Student: What is the starting design, and how does it sit on its target?

Tutor: It is a 94-residue helical minibinder against the HTH-type transcriptional regulator immR from Bacteroides. All structures and binding effects here are predictions, not measurements, and may be mistaken.

Student: Here are the sequences.

Target: MSEDVILFSRNLMFVRKLIGVTQSGLAEKLGVKPNTISNYEKEVTAPDFKILMKLCKLFCLPADTMLNTLLTHADLENKSEWLLNVRRNFNLNDVDLPPSPAESIAVENGDHLYVKQLLEQLERKDETIMSLNRRIGRLEYEIELLKKGEGG

Starting binder: SSDDDEDKENEERAMRLYIMIMAMVVNGEIPKKIAVLLILEIKKKYKLSLEKLREIMDEGFQFAIEKADDDDMKFIRKFFFNQSEILKEVEKLN

Which parts meet?

Tutor: Binder helices 1 and 2 lie along the target helix bearing Val115, Leu119 and Leu122, with salt bridges to its Glu123 and Asp126. Binder helices 3 and 4 cover a second patch around target Phe14, Lys17, Leu18 and His73.

Student: What happens with Asp58 to Asn and Phe61 to Leu, both in binder helix 3?

Tutor: This variant is superior by the score and becomes the working design. Asp58 only grazes the target, whereas Asn58 packs against target Thr72 and His73. Position 61 trades target Phe14 and His73 for Thr72, and binder Glu59 gains a hydrogen bond to His73. A smaller side chain and one less charge may let the helix settle differently, but neither mutation can be credited alone.

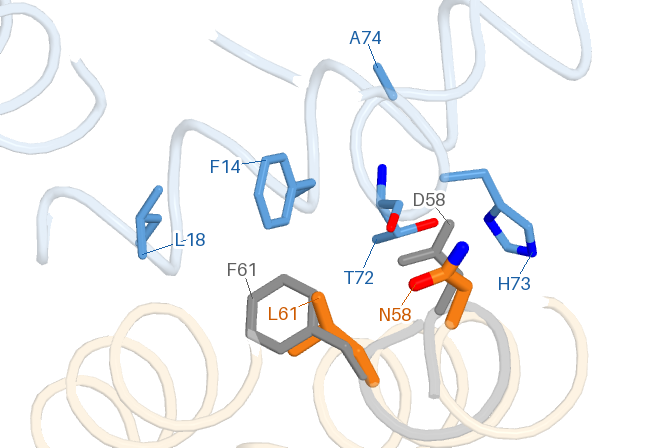
Asp58 to Asn and Phe61 to Leu near target Phe14, Thr72 and His73, with old side chains gray, new ones orange and target residues blue. Only one of the repeated predictions is pictured each time, with dashes for its possible hydrogen bonds; the discussion ignores those that don't recur across predictions.

Student: And Ala68 to Ser with Glu89 to Leu?

Tutor: The pair is computed to be favorable and is carried forward. Ser68, in the loop after helix 3, keeps alanine's backbone hydrogen bond to target Lys17 and adds another through its hydroxyl. In helix 4, Leu89 meets target Ile105 as glutamate does, but is a more natural partner for that hydrophobic residue. Binder Leu93 joins it there, and binder Asp70 gains a salt bridge to target Arg16. Either mutation, or both, could be responsible.

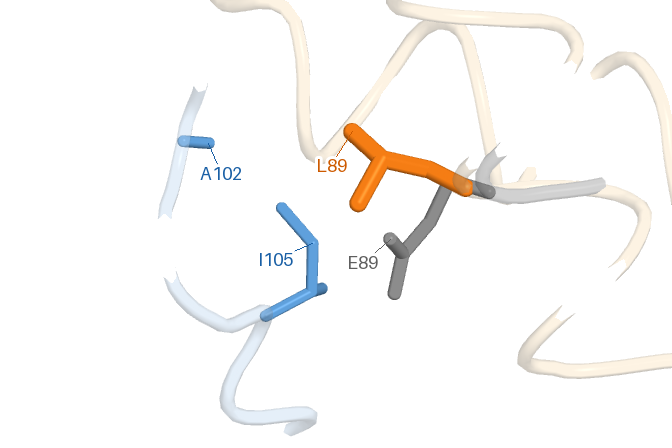
Glu89 to Leu beside target Ala102 and Ile105.

Student: What about Asn94 to Ser, at the binder's C-terminus?

Tutor: The score is about the same, so the working design keeps Asn94. Neither side chain makes a lasting contact with the target.

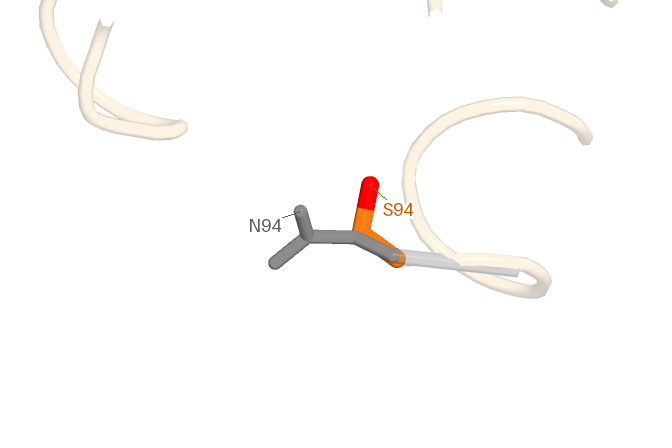
Asn94 to Ser, with no target residue near enough to draw.

Student: How does Lys45 to Glu with Asp70 to Asn fare?

Tutor: That variant is expected to be a weaker binder and is dropped. Lys45, in helix 2, forms a salt bridge with target Glu123, while Glu45 puts two negative charges close together. In the loop before helix 4, Asn70 reduces the salt bridge with target Arg16 to a hydrogen bond. Both mutations remove a charge pair, which probably explains the loss, though their shares are unknown.

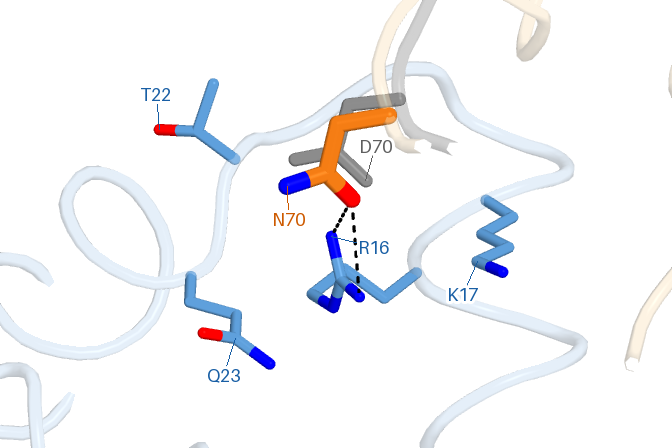
Asp70 to Asn near target Arg16, Lys17 and Thr22.

Student: Suppose Lys74 goes to His and Phe80 to Trp, in helix 4?

Tutor: The result is inferior by the score, and neither mutation stays. Lys74 has only a marginal contact with target Asp96, and His74 has no steady partner. In the working design, Phe80 lies against target Phe14, Leu18 and Lys79. Trp80 keeps Leu18 but exchanges the others for His73, and binder Leu61 and Gln62 lose target Thr72. The larger ring may fit this patch poorly, although it is not tested alone.

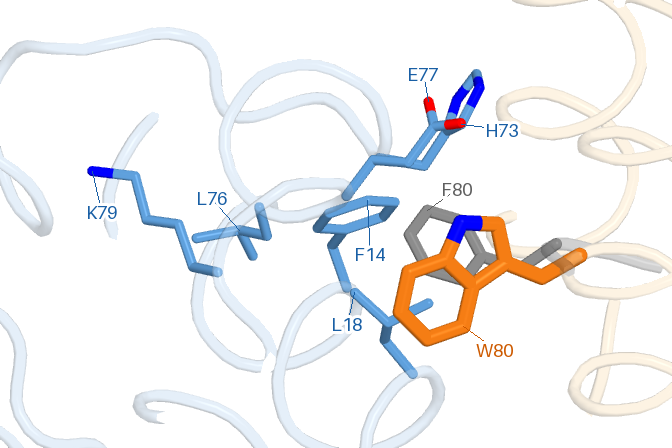
Phe80 to Trp among target Phe14, Leu18, His73 and Lys79.

Student: What does Glu59 to Tyr do in helix 3?

Tutor: It is computed to be roughly neutral, and Glu59 remains. Glutamate both packs against target His73 and hydrogen-bonds to it, while tyrosine only packs. Either that bond is worth little or the ring makes up for it.

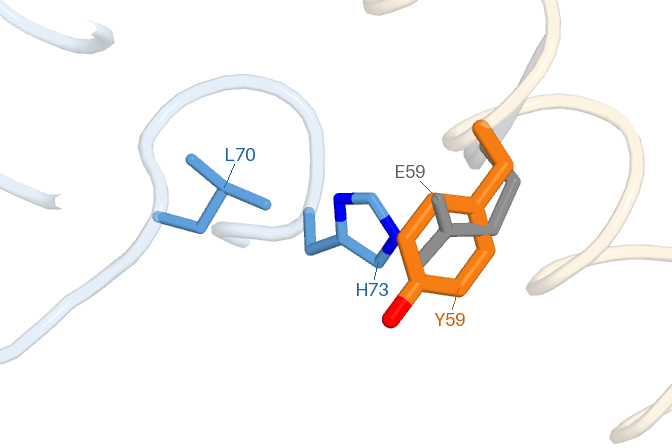
Glu59 to Tyr beside target Leu70 and His73.

Student: And Arg77 to Tyr with Asn82 to Glu, in helix 4?

Tutor: Together they are computed to be unfavorable, so they are not kept. Arg77 touches target Leu18 and forms a salt bridge with target Asp96, though it sits near the like-charged target Arg87. Tyr77 gives up those interactions and instead packs on target Ile19, Gly20, Leu83, Arg87 and Leu97. Position 82 goes from brushing target Pro99 to resting on Pro98. The lost salt bridge or the added negative charge could be the cost; evidently, broader contact need not help.

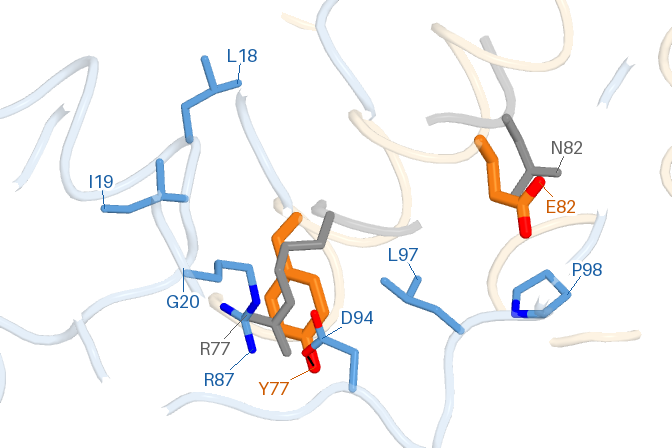
Arg77 to Tyr and Asn82 to Glu near target Leu18, Ile19, Arg87 and Pro98.

Student: What comes of Leu17 to Arg with Phe81 to Tyr?

Tutor: A weaker binder is expected, and the working design stands. In helix 1, Arg17 gains a salt bridge with target Glu123 but loses leucine's packing on target Leu122, which binder Met24 also leaves as Met20 takes it up. In helix 4, Tyr81 keeps target Ser80, Leu83 and Pro98 but loses Lys79. Both mutations add polarity at packed positions, perhaps costing more than the salt bridge returns.

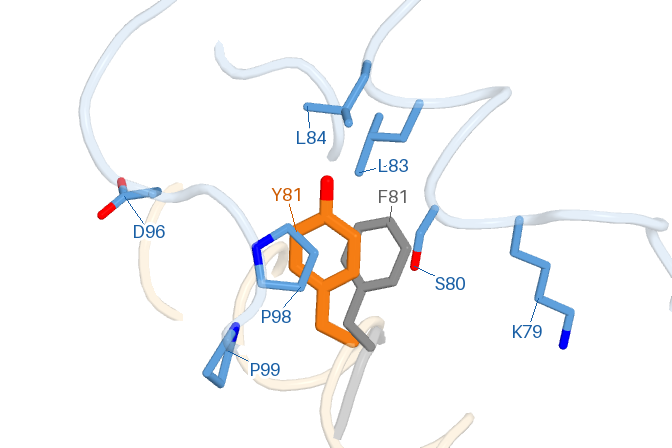
Phe81 to Tyr near target Lys79, Ser80, Leu83 and Pro98.

Student: How about Ile65 to Val, in helix 3?

Tutor: Valine is superior by the score and enters the working design. Both residues pack against target Met13 and Phe14 and make a backbone hydrogen bond to target Lys17, so their own contacts do not explain the gain. Nearby, binder Leu61 now reaches target Phe14, which suggests that removing one carbon allows a closer fit.

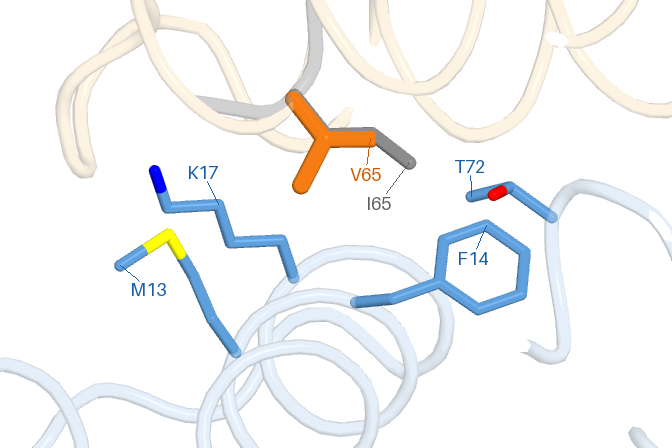
Ile65 to Val beside target Met13, Phe14 and Lys17.

Student: And Asn82 to Ser?

Tutor: The score is essentially unchanged, and Asn82 stays. In this working design, neither residue at that helix 4 position holds a steady target contact.

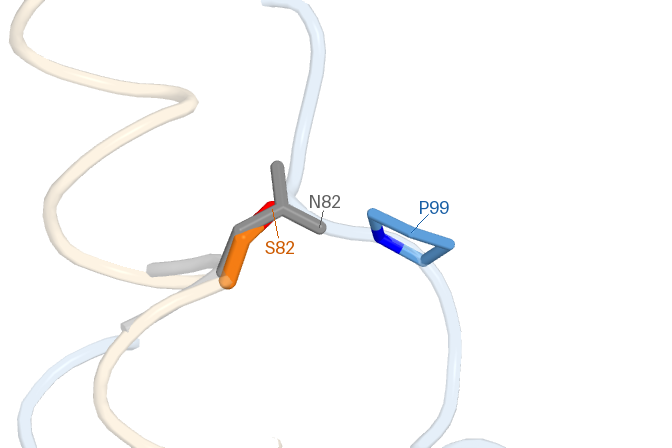
Asn82 to Ser near target Pro99.

Student: What about Ala64 to Val with Lys74 to Leu?

Tutor: Predicted binding is much the same, so the pair is set aside. Position 64, in helix 3, has no persistent target partner either way, and Leu74 only skims target Asp96, as lysine does. The added hydrophobic surface seems to find nothing to cover.

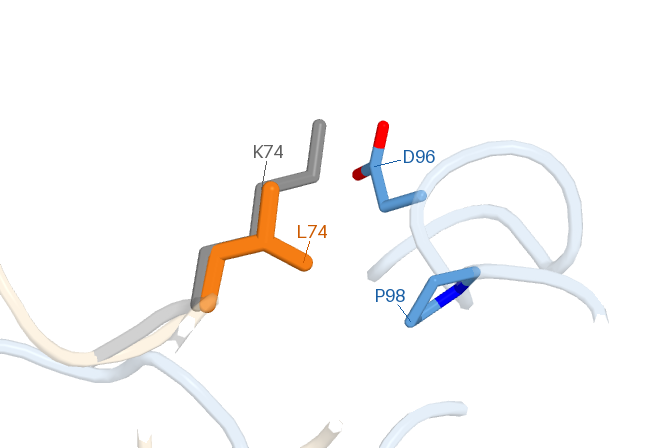
Lys74 to Leu near target Asp96 and Pro98.

Student: Does Asp72 to Met change anything?

Tutor: It is computed to be about neutral and is not adopted. This position, in the loop before helix 4, makes no stable contact with the target as either residue.

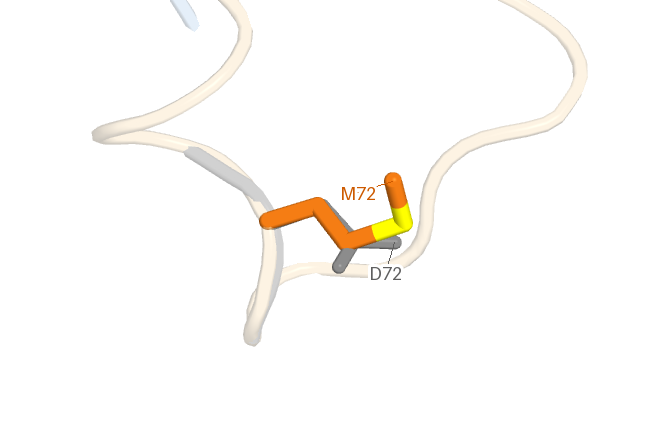
Asp72 to Met, with no target residue within drawing range.

Student: And Lys74 to Leu by itself?

Tutor: That variant is level with the working design by the score, so lysine remains. The contact with target Asp96 is again marginal, suggesting that the lysine's charge contributes little.

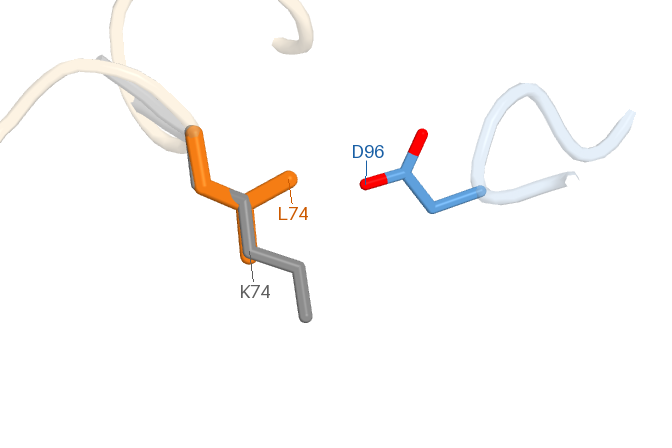
Lys74 to Leu near target Asp96.

Student: What happens with Ile34 to Val and Phe80 to Gln?

Tutor: This is expected to be a much weaker binder and is discarded. Val34, in helix 2, still packs against target Tyr114. Gln80 keeps target Leu18, hydrogen-bonds to its backbone and reaches Leu83, but loses Phe14 and Lys79. Binder Leu61 also loses target Phe14 and Thr72. Replacing an aromatic ring with a polar amide in a hydrophobic patch is the likelier cause, though Val34 may contribute.

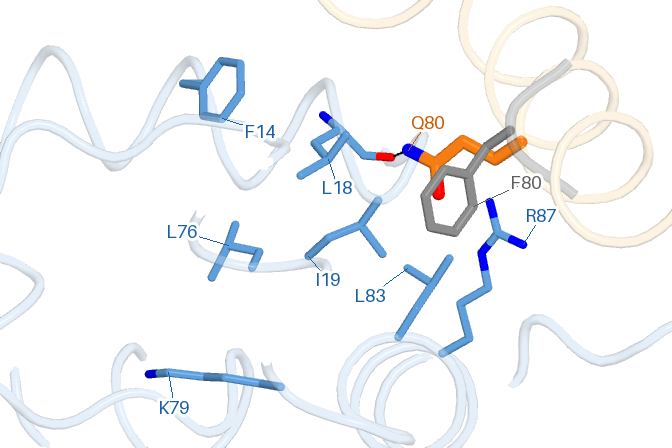
Phe80 to Gln among target Phe14, Leu18, Lys79 and Leu83.

Student: And Asp70 to Gly with Arg77 to Tyr?

Tutor: The combination is computed to be strongly unfavorable and is not kept. Gly70 loses the salt bridge to target Arg16 and may loosen the loop. Tyr77 again leaves target Leu18 for Ile19, Leu83, Arg87 and Leu97, while binder Leu61 comes away from target Phe14 and Thr72. Every variant that replaces Asp70 or Arg77 fares worse, but each carries a second mutation, so the blame cannot be divided.

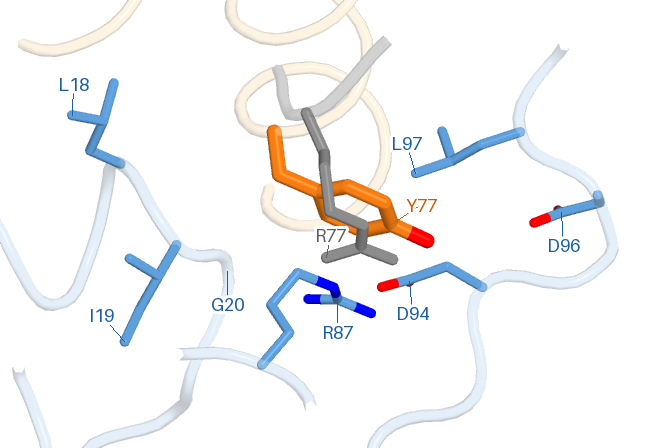
Arg77 to Tyr near target Leu18, Ile19, Arg87 and Leu97.

Student: Which design comes out best overall?

Tutor: The one carrying Asp58 to Asn, Phe61 to Leu, Ile65 to Val, Ala68 to Ser and Glu89 to Leu. It is far superior to the start by the score, and its interface is predicted with confidence.

Final binder: SSDDDEDKENEERAMRLYIMIMAMVVNGEIPKKIAVLLILEIKKKYKLSLEKLREIMNEGLQFAVEKSDDDDMKFIRKFFFNQSEILKLVEKLN

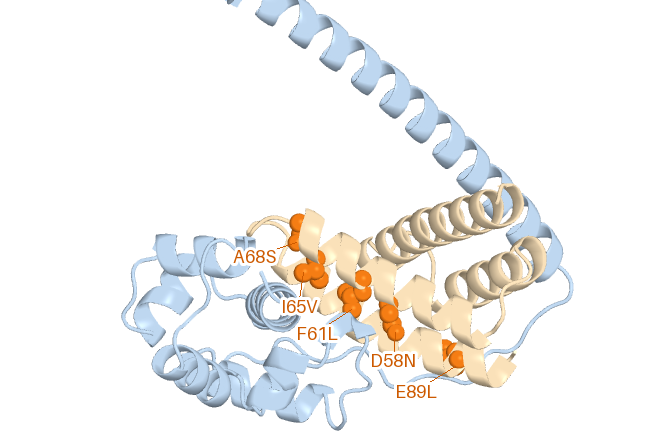
The whole final complex, with the target pale blue, the binder pale orange and side chains that differ from the start as orange spheres.

Student: So what does this target want from a binder?

Tutor: The predictions favor hydrophobic cover on both patches, with complementary charges around it. Binder Leu17, Ile21, Met24, Ile34, Leu37, Leu38 and Ile42 cover the target helix from Tyr114 to Leu122, though most are never varied. Around target Phe14 and Leu18, the favored set is modest aliphatic side chains at binder positions 61 and 65, with phenylalanine at 80 and, alongside it, 81. Only Val65 is shown to help on its own. Asn58 by target His73, Ser68 by target Lys17 and Leu89 by target Ile105 each arrive as part of a favorable pair.

For charges, the predictions favor keeping binder Lys45 opposite target Glu123, binder Asp70 opposite target Arg16, and arginine at binder position 77. They disfavor variants that reverse or remove those charges, put tryptophan or glutamine at 80, or make 17 and 81 more polar, although all of that evidence comes from paired mutations. The substitutions at binder positions 59, 64, 72, 74 and 94, and serine at 82, bring no clear predicted gain.